The binder covers a mostly helical patch on a transposase from Bacteroidota, a surface of mixed nonpolar, polar and charged side chains that extends into the adjoining loops. The target sequence may represent a single domain of the protein, and the binder is an 84-residue minibinder. All structures and outcomes are computed predictions, with no measured affinities behind them.

Target sequence: MSLQKQGISLNKLRRYQLILELYHRHKTEDIADAVVLRKYIYPVYPISRTTLWTILTTPVNKELRELETQINQQQQLFS

Starting binder sequence: MSRFERELKEVLDELMEELKRRRGTPRARRESKKIEKLFKYLRDIIEEGEEIDRDEVFEGYRKLREQFPEFADIFDKILEVVES

Modelled complex:
């Protein structure tokens, strides 16, 4: 994976992590996801319902750890 | 509603009922409820007529299958519909 693609993926995953933190901060069993998105997420991160679904189905922390490992290994090779 | 969206909605409804039967341990209850909420979310998007990208649905459920291996059979049924 190219350095440009790694940077784009890393920034996307970090953004997803922030959105997930905000979602879990406000989500309860009594609050619909559409309400959480409208009231608490959209004012900060103006994403669609489908984008939120994509984020909720992504294992963000696992993918971040894997990507960060690849980047660290590549940096050691070039150092 | 497309044939894909109709079939996906039908399988989501069926599998949500199956998830309710998989709540025999505290872990299974917690995980099945989380999965059910994600099924409801996508089903609601379909019912409201919002556009759904087949590739995004495939990747989302493939990722869920990795996260919840005890429910792999449930996700495999959805992935079969997405690939058909």
């Amino acid at each position: 994976m190219s350095l440009q693609k790694q940077g784009i993926s890393l920034n996307k995953l970090r953004r997803y992590q922030l959105i997930l933190e905000l979602y879990h901060r406000h989500k309860t069993e009594d609050i619909a996801d559409a309400v959480v998105l409208r009231k608490y997420i959209y004012p900060v991160y103006p994403i669609s319902r489908t984008t939120l679904w994509t984020i909720l189905t992504t294992p963000v922390n696992k993918e971040l750890r894997e990507l960060e490992t690849q980047i660290n290994q590549q940096q050691q090779l070039f150092s | 509603m497309s044939r894909f969206e109709r079939e996906l909605k039908e399988v989501l409804d069926e599998l949500m009922e199956e998830l309710k039967r998989r709540r025999g341990t505290p872990r299974a209850r917690r995980e099945s409820k989380k999965i059910e909420k994600l099924f409801k979310y996508l089903r609601d998007i379909i019912e409201e007529g919002e556009e759904i990208d087949r590739d995004e649905v495939f990747e989302g459920y493939r990722k869920l299958r990795e996260q919840f291996p005890e429910f792999a059979d449930i996700f495999d049924k959805i992935l079969e519909v997405v690939e058909s």

Each mutant is built from, and compared with, the best design so far, called the template. Substitutions always refer to the binder. The first template is the starting binder, which the model cannot place on the target with confidence.

L38V+I45A, in binder helix 2, is inferior to the template by the score. Both substitutions shorten a hydrophobic side chain, leaving less nonpolar surface available for packing. Neither the template nor the mutant has a reliable pose, however, so no contact explains the difference, and both substitutions are discarded.

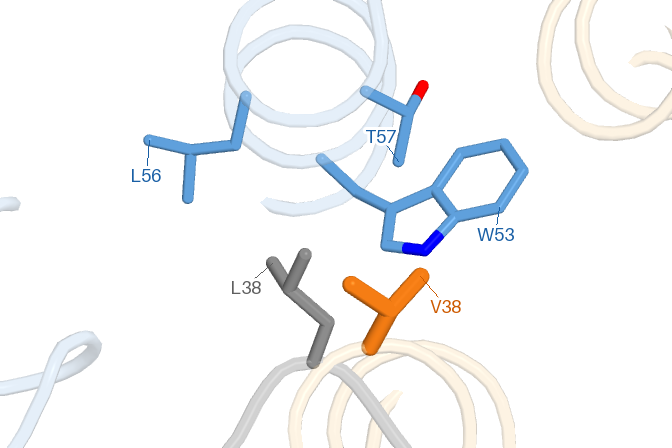
Binder substitution L38V near target W53, L56 and T57, with the old side chain in gray, the new one in orange and target residues in blue. Throughout, dashed lines are the polar contacts of just the one model drawn; the text goes by what most predictions agree on, which may be fewer bonds.

E56V, in helix 3, produces a large increase in predicted affinity. The complex now has a well-defined pose, in which binder V56 packs against target W53. Glutamate carries a charge that is costly to remove from water, whereas valine offers a compact hydrocarbon surface that suits an indole ring. Relief of that cost is a plausible reason for the gain, although the lack of a reliable earlier pose prevents a direct comparison. This mutant becomes the template.

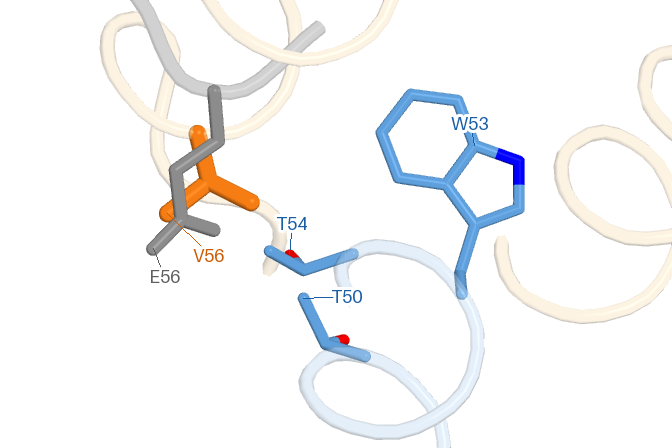
Binder substitution E56V, shown with target T50, W53 and T54.

K37R+D44E, in helix 2, is expected to enhance affinity. Both substitutions preserve charge. Position 37 makes no persistent target contact as either lysine or arginine, and the marginal contact of binder D44 with target R49 is absent with E44. Elsewhere, binder Y41 gains packing against target A34. Glutamate generally favors a helix more than aspartate does, so an indirect effect on the seating of helix 2 is possible, but the gain cannot be assigned to either substitution. Both are carried forward.

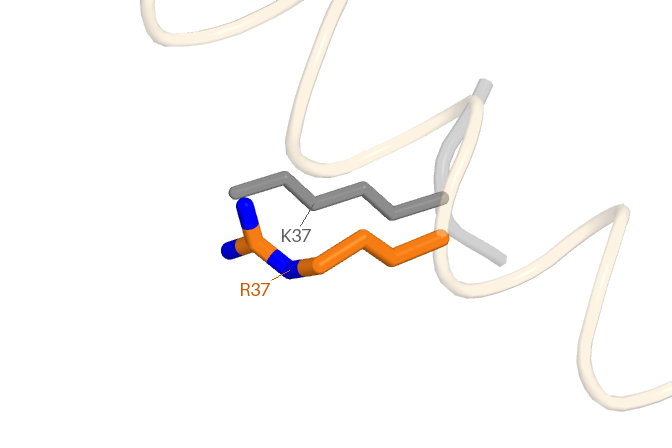
Binder substitution K37R, with no target residue near enough to be drawn.

With V56Y, predicted affinity decreases sharply. The template's V56 lies against target W53, but with tyrosine in its place the binder can no longer be positioned reliably. Although aromatic rings often pack well together, this site may lack room for a long, rigid side chain with a polar tip. V56 is retained.

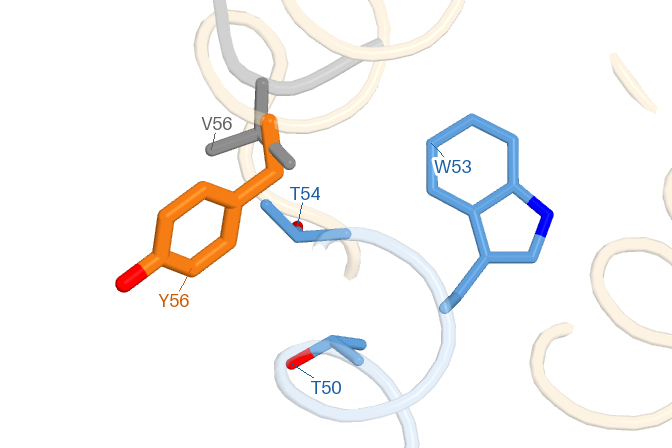
Binder substitution V56Y beside target T50, W53 and T54.

L42I+E50D leaves predicted affinity essentially unchanged. In helix 2, I42 packs against target W53 as L42 does. In the loop that follows, D50 keeps the salt bridge that E50 makes with target R49, but the shorter side chain loses the hydrogen bond to target T50. Binder V56 trades its packing on W53 for packing on T50 and a backbone hydrogen bond to W53. The hydrogen bond from the binder's L38 backbone to W53 disappears, as does the packing of binder Y41 on target A34. These rearrangements appear to balance, and the template stays as it is.

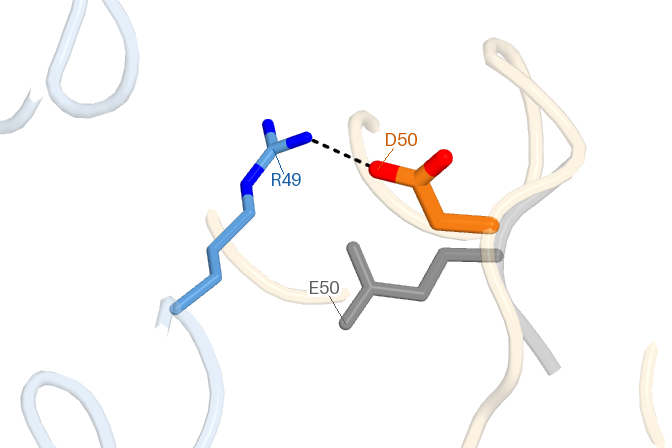
Binder substitution E50D near target R49, with the previous binder superimposed on the new pose.

Y41H+G60E is far inferior by the score. In the template, Y41 of helix 2 packs against target D33, A34, R49, L52, W53 and L56 and forms a hydrogen bond with the R49 backbone. Binder G60, in helix 3, only grazes target W53 and T57. The mutant has no dependable pose. Histidine may fill the tyrosine site poorly, and glutamate adds bulk and charge where there was no side chain, but this pair does not separate the two effects. Neither substitution is kept.

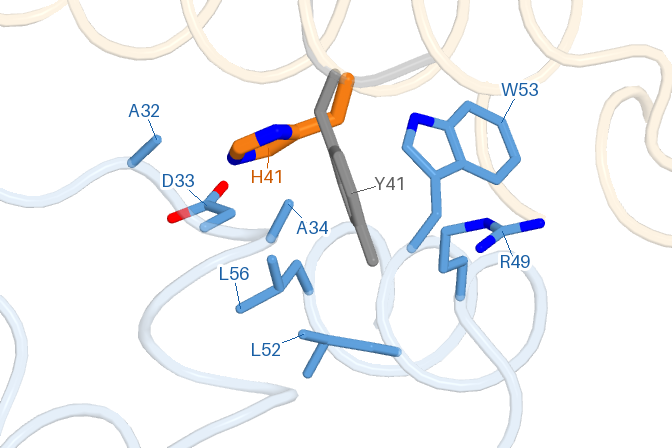
Binder substitution Y41H among target A32, D33, A34, R49, L52, W53 and L56, with the mutant superimposed on the template's pose.

V56A+G60S is expected to reduce affinity greatly. The two positions lie one turn apart on helix 3, where V56 packs on target W53 and G60 lightly contacts target W53 and T57. The model finds no convincing placement for the mutant. Alanine removes nonpolar surface at one position, while serine adds a polar group to a possibly tight space at the other. Either could be responsible, and the template keeps V56 and G60.

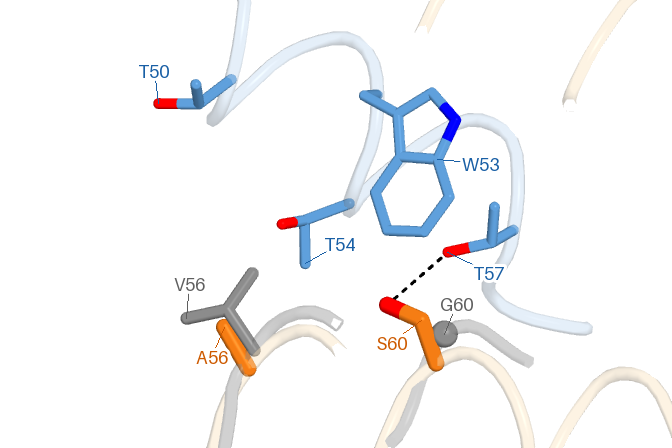
Binder substitutions V56A+G60S, shown with target T50, W53, T54 and T57.

For L64Y+Q67Y, farther along helix 3, the decrease in predicted affinity is large. Binder L64 packs against target T57 in the template, and binder Q67 forms a hydrogen bond with the T57 backbone while resting on target P59. With tyrosine at both positions, the pose becomes uncertain. The rings may be too bulky for this edge of the site, and tyrosine is unlikely to reproduce the hydrogen-bond geometry of a glutamine amide. The individual effects are unresolved, and the pair is dropped.

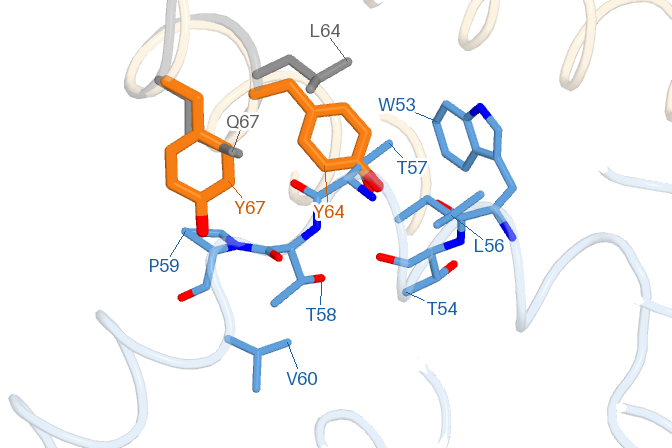
Binder substitutions L64Y+Q67Y near target W53, T54 and L56 through V60, with the mutant superimposed on the template's pose.

Predicted affinity decreases with E50Q. This loop substitution preserves the length of the side chain while removing its charge. Q50 packs against target R49 and forms a hydrogen bond with it, but the salt bridge and the hydrogen bond to target T50 are gone. Binder Y41 also loses its packing on R49. Since the D50-containing mutant keeps the salt bridge and matches the template without the T50 bond, the negative charge seems to be the more important feature. E50 stays.

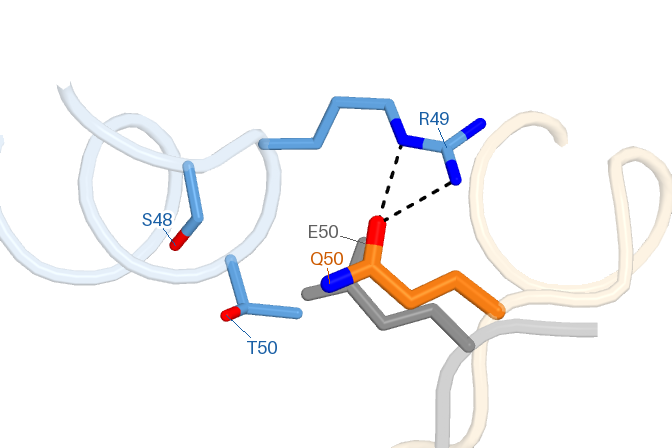
Binder substitution E50Q beside target S48, R49 and T50.

L42I alone scores about the same as the template. Leucine and isoleucine are equal in size but differ in branching, and both pack against target W53. Binder E44 gains a salt bridge with target R49, and binder V56 gains packing on target T50 and a backbone hydrogen bond to W53. Against this, the mutant loses the L38 backbone bond to W53, the packing of Y41 on target A34 and the E50 bond to T50. That last loss occurs here with glutamate in place, so its absence in L42I+E50D need not reflect the shorter aspartate. Position 42 accepts either aliphatic residue, and L42 is retained.

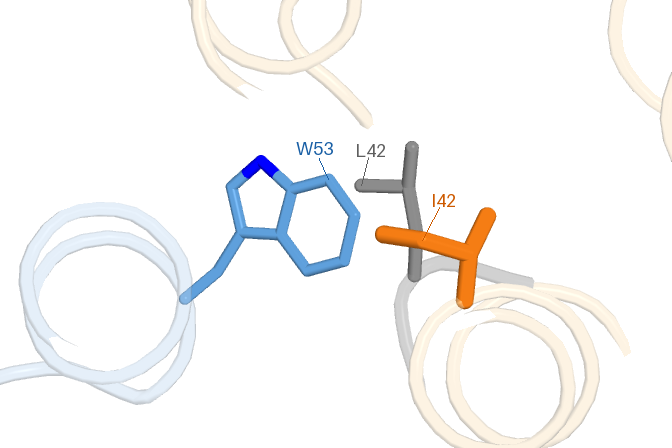
Binder substitution L42I next to target W53.

G60I is expected to reduce affinity by a wide margin. The faint contacts of binder G60 with target W53 and T57 might suggest a gap to fill, yet isoleucine leaves the complex without a reliable pose. A likelier reading is that glycine lets helix 3 approach the target closely. The polar glutamate and serine also occur in mutants that lose the pose, which is consistent with a limit on space. The substitution is rejected.

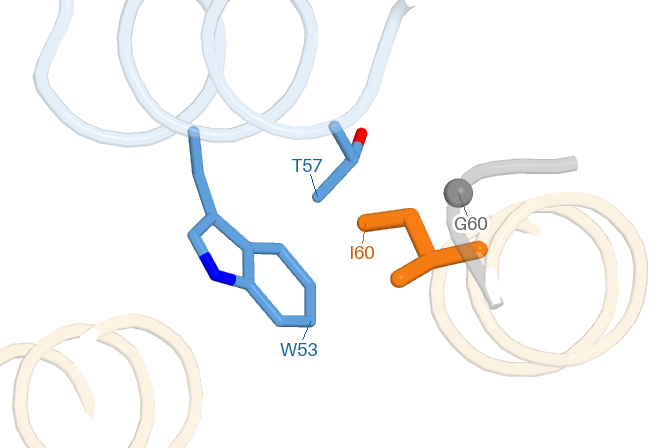
Binder substitution G60I facing target W53 and T57.

E48K+E50M brings a steep decrease in predicted affinity. In the template, E48 at the end of helix 2 packs against target R49 and forms a salt bridge with it, while E50 pairs with the same arginine and bonds to target T50. The mutant replaces these acids with a positive and a neutral side chain, and its placement becomes unreliable. Lost charge pairing is the probable cause, perhaps compounded by repulsion between binder K48 and target R49. Both glutamates are kept.

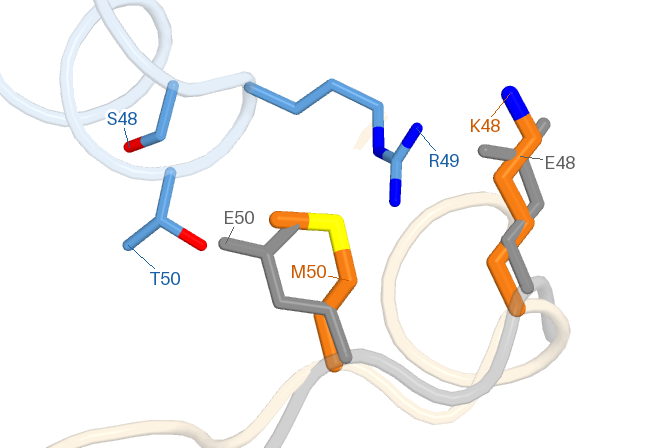
Binder substitutions E48K+E50M near target S48, R49 and T50, with the mutant superimposed on the template's pose.

E48Y+E50V ranks far below the template by the score. It removes the same acidic partners of target R49 without introducing a positive charge, and again no trustworthy pose emerges. Repulsion is therefore not needed to explain a loss at these positions. Tyrosine can stack against arginine, but aromatic and aliphatic surfaces apparently do not substitute for the salt bridges here. The template is unchanged.

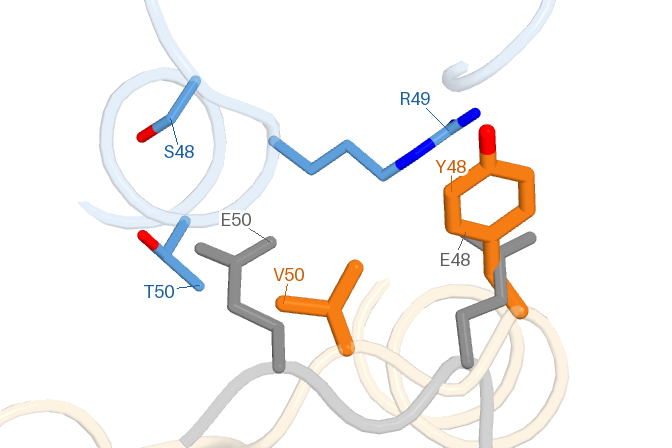
Binder substitutions E48Y+E50V, shown with target S48, R49 and T50.

With G60P, predicted affinity decreases greatly. The light contact of glycine with target W53 and T57 gives way to an undefined pose. Proline adds bulk at this close approach and lacks the backbone NH needed for regular helical hydrogen bonding, so it may also distort helix 3. G60 remains in place.

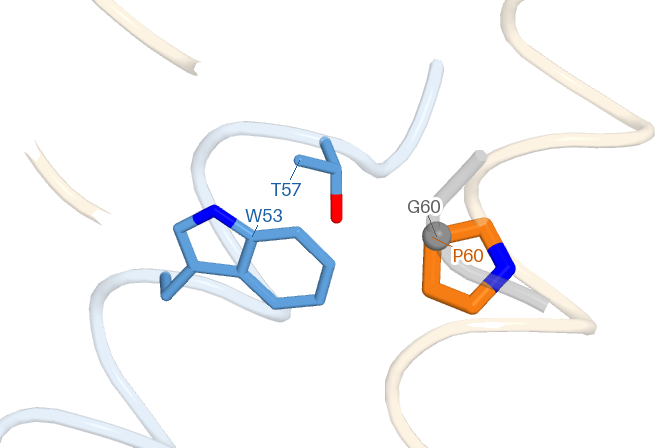
Binder substitution G60P near target W53 and T57.

Y41H alone is expected to reduce affinity severely. Binder Y41 is surrounded by target D33, A34, R49, L52, W53 and L56, and with histidine the model cannot settle on a binding mode. This substitution is thus sufficient to lose the pose without G60E. The imidazole is smaller and more polar than the tyrosine ring, and probably matches the largely nonpolar lining of the site poorly. It is not adopted.

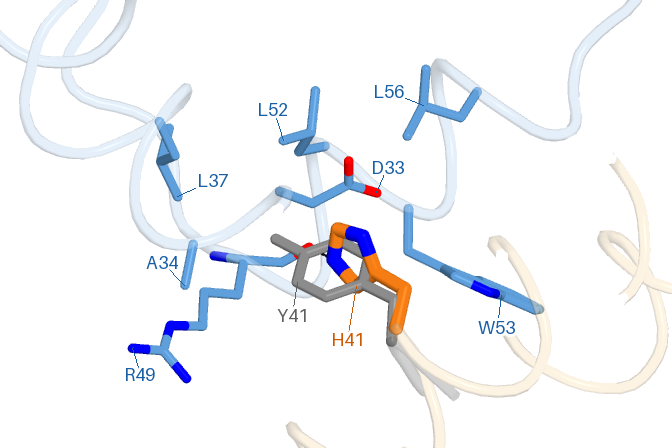
Binder substitution Y41H among target D33, A34, L37, R49, L52, W53 and L56.

Y41F increases predicted affinity. Binder F41 preserves the packing against target D33, A34, R49, L52, W53 and L56, but lacks the hydroxyl that bonds to the R49 backbone. Binder V56 also ceases to pack on W53. The contacts alone do not explain the gain; one possibility is that the hydrogen bond fails to repay the cost of burying a hydroxyl. Taken with Y41H, the result suggests that the site favors a nonpolar six-membered ring. This mutant becomes the template.

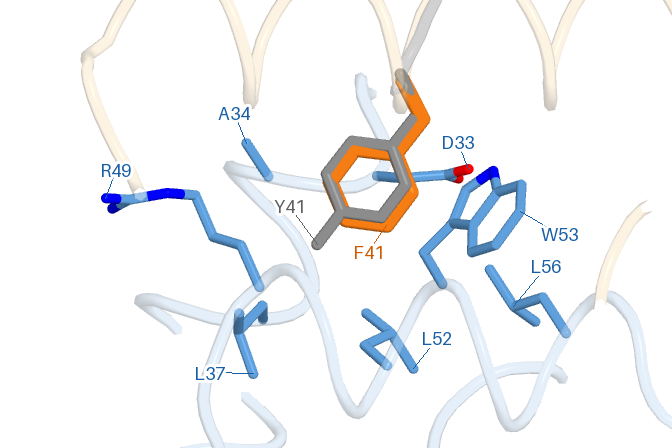
Binder substitution Y41F within the site formed by target D33, A34, L37, R49, L52, W53 and L56.

L64T is inferior by the score. Binder L64 packs against target T57, whereas the shorter, more polar threonine makes only a glancing contact. Binder L38 gains packing on T57, but this evidently does not compensate. The reach of leucine probably matters, as may its greater preference for a helix, and L64 is retained.

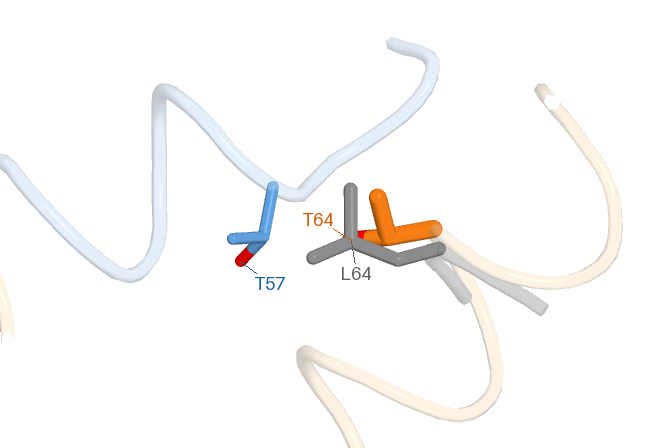
Binder substitution L64T next to target T57.

D55S, in helix 3, has no appreciable effect on predicted affinity. Neither aspartate nor serine maintains a contact with the target, even though the position adjoins binder V56. Removing this charge appears to matter little to the interface, and the substitution is not carried forward.

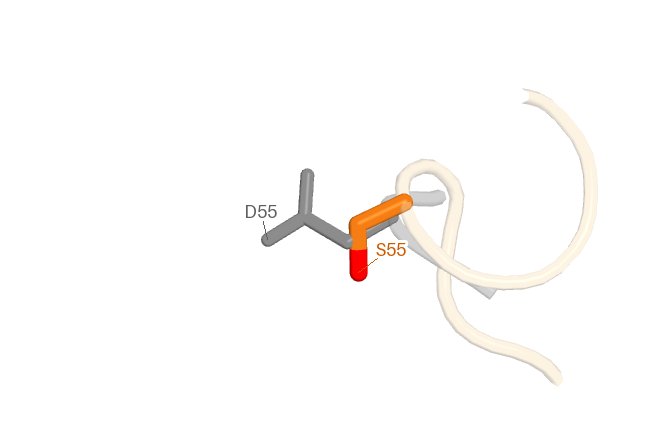
Binder substitution D55S, with no target residue within drawing range.

The best design overall is K37R+Y41F+D44E+E56V. It is far superior to the starting binder by the score and has a confidently predicted interface.

Final binder sequence: MSRFERELKEVLDELMEELKRRRGTPRARRESKKIERLFKFLREIIEEGEEIDRDVVFEGYRKLREQFPEFADIFDKILEVVES

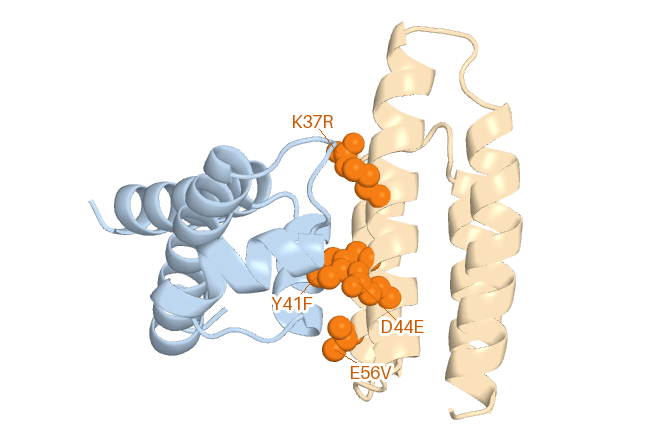
The final complex, with the target in pale blue, the binder in pale orange and side chains that differ from the start as orange spheres.

For this target, the predictions favor a hydrophobic center flanked by complementary charges. Binder position 41 is best served by phenylalanine, which packs among target D33, A34, R49, L52, W53 and L56. Target W53 is also covered by binder L42, I45 and Y61, with isoleucine an acceptable alternative at 42, while binder L38 bonds to W53 through its backbone and packs on target L56. Valine is the preferred residue among those tested at 56, although its direct packing on W53 does not persist in the final model. Glycine is favored at 60.

On one flank, the predictions favor acidic side chains at binder positions 48 and 50 to pair with target R49. On the other, binder L64 packs on target T57, binder Q67 bonds to the T57 backbone and rests on target P59, and binder K63 packs on P59 and forms a salt bridge with target E63. The roles of Y61 and K63 rest on the modelled structure alone, as does a possible repulsion between binder R37 and target K27. The predictions argue against histidine at 41, glutamate or tyrosine at 56, added bulk or proline at 60, threonine at 64, paired tyrosines at 64 and 67, and removal of the negative charges that face target R49.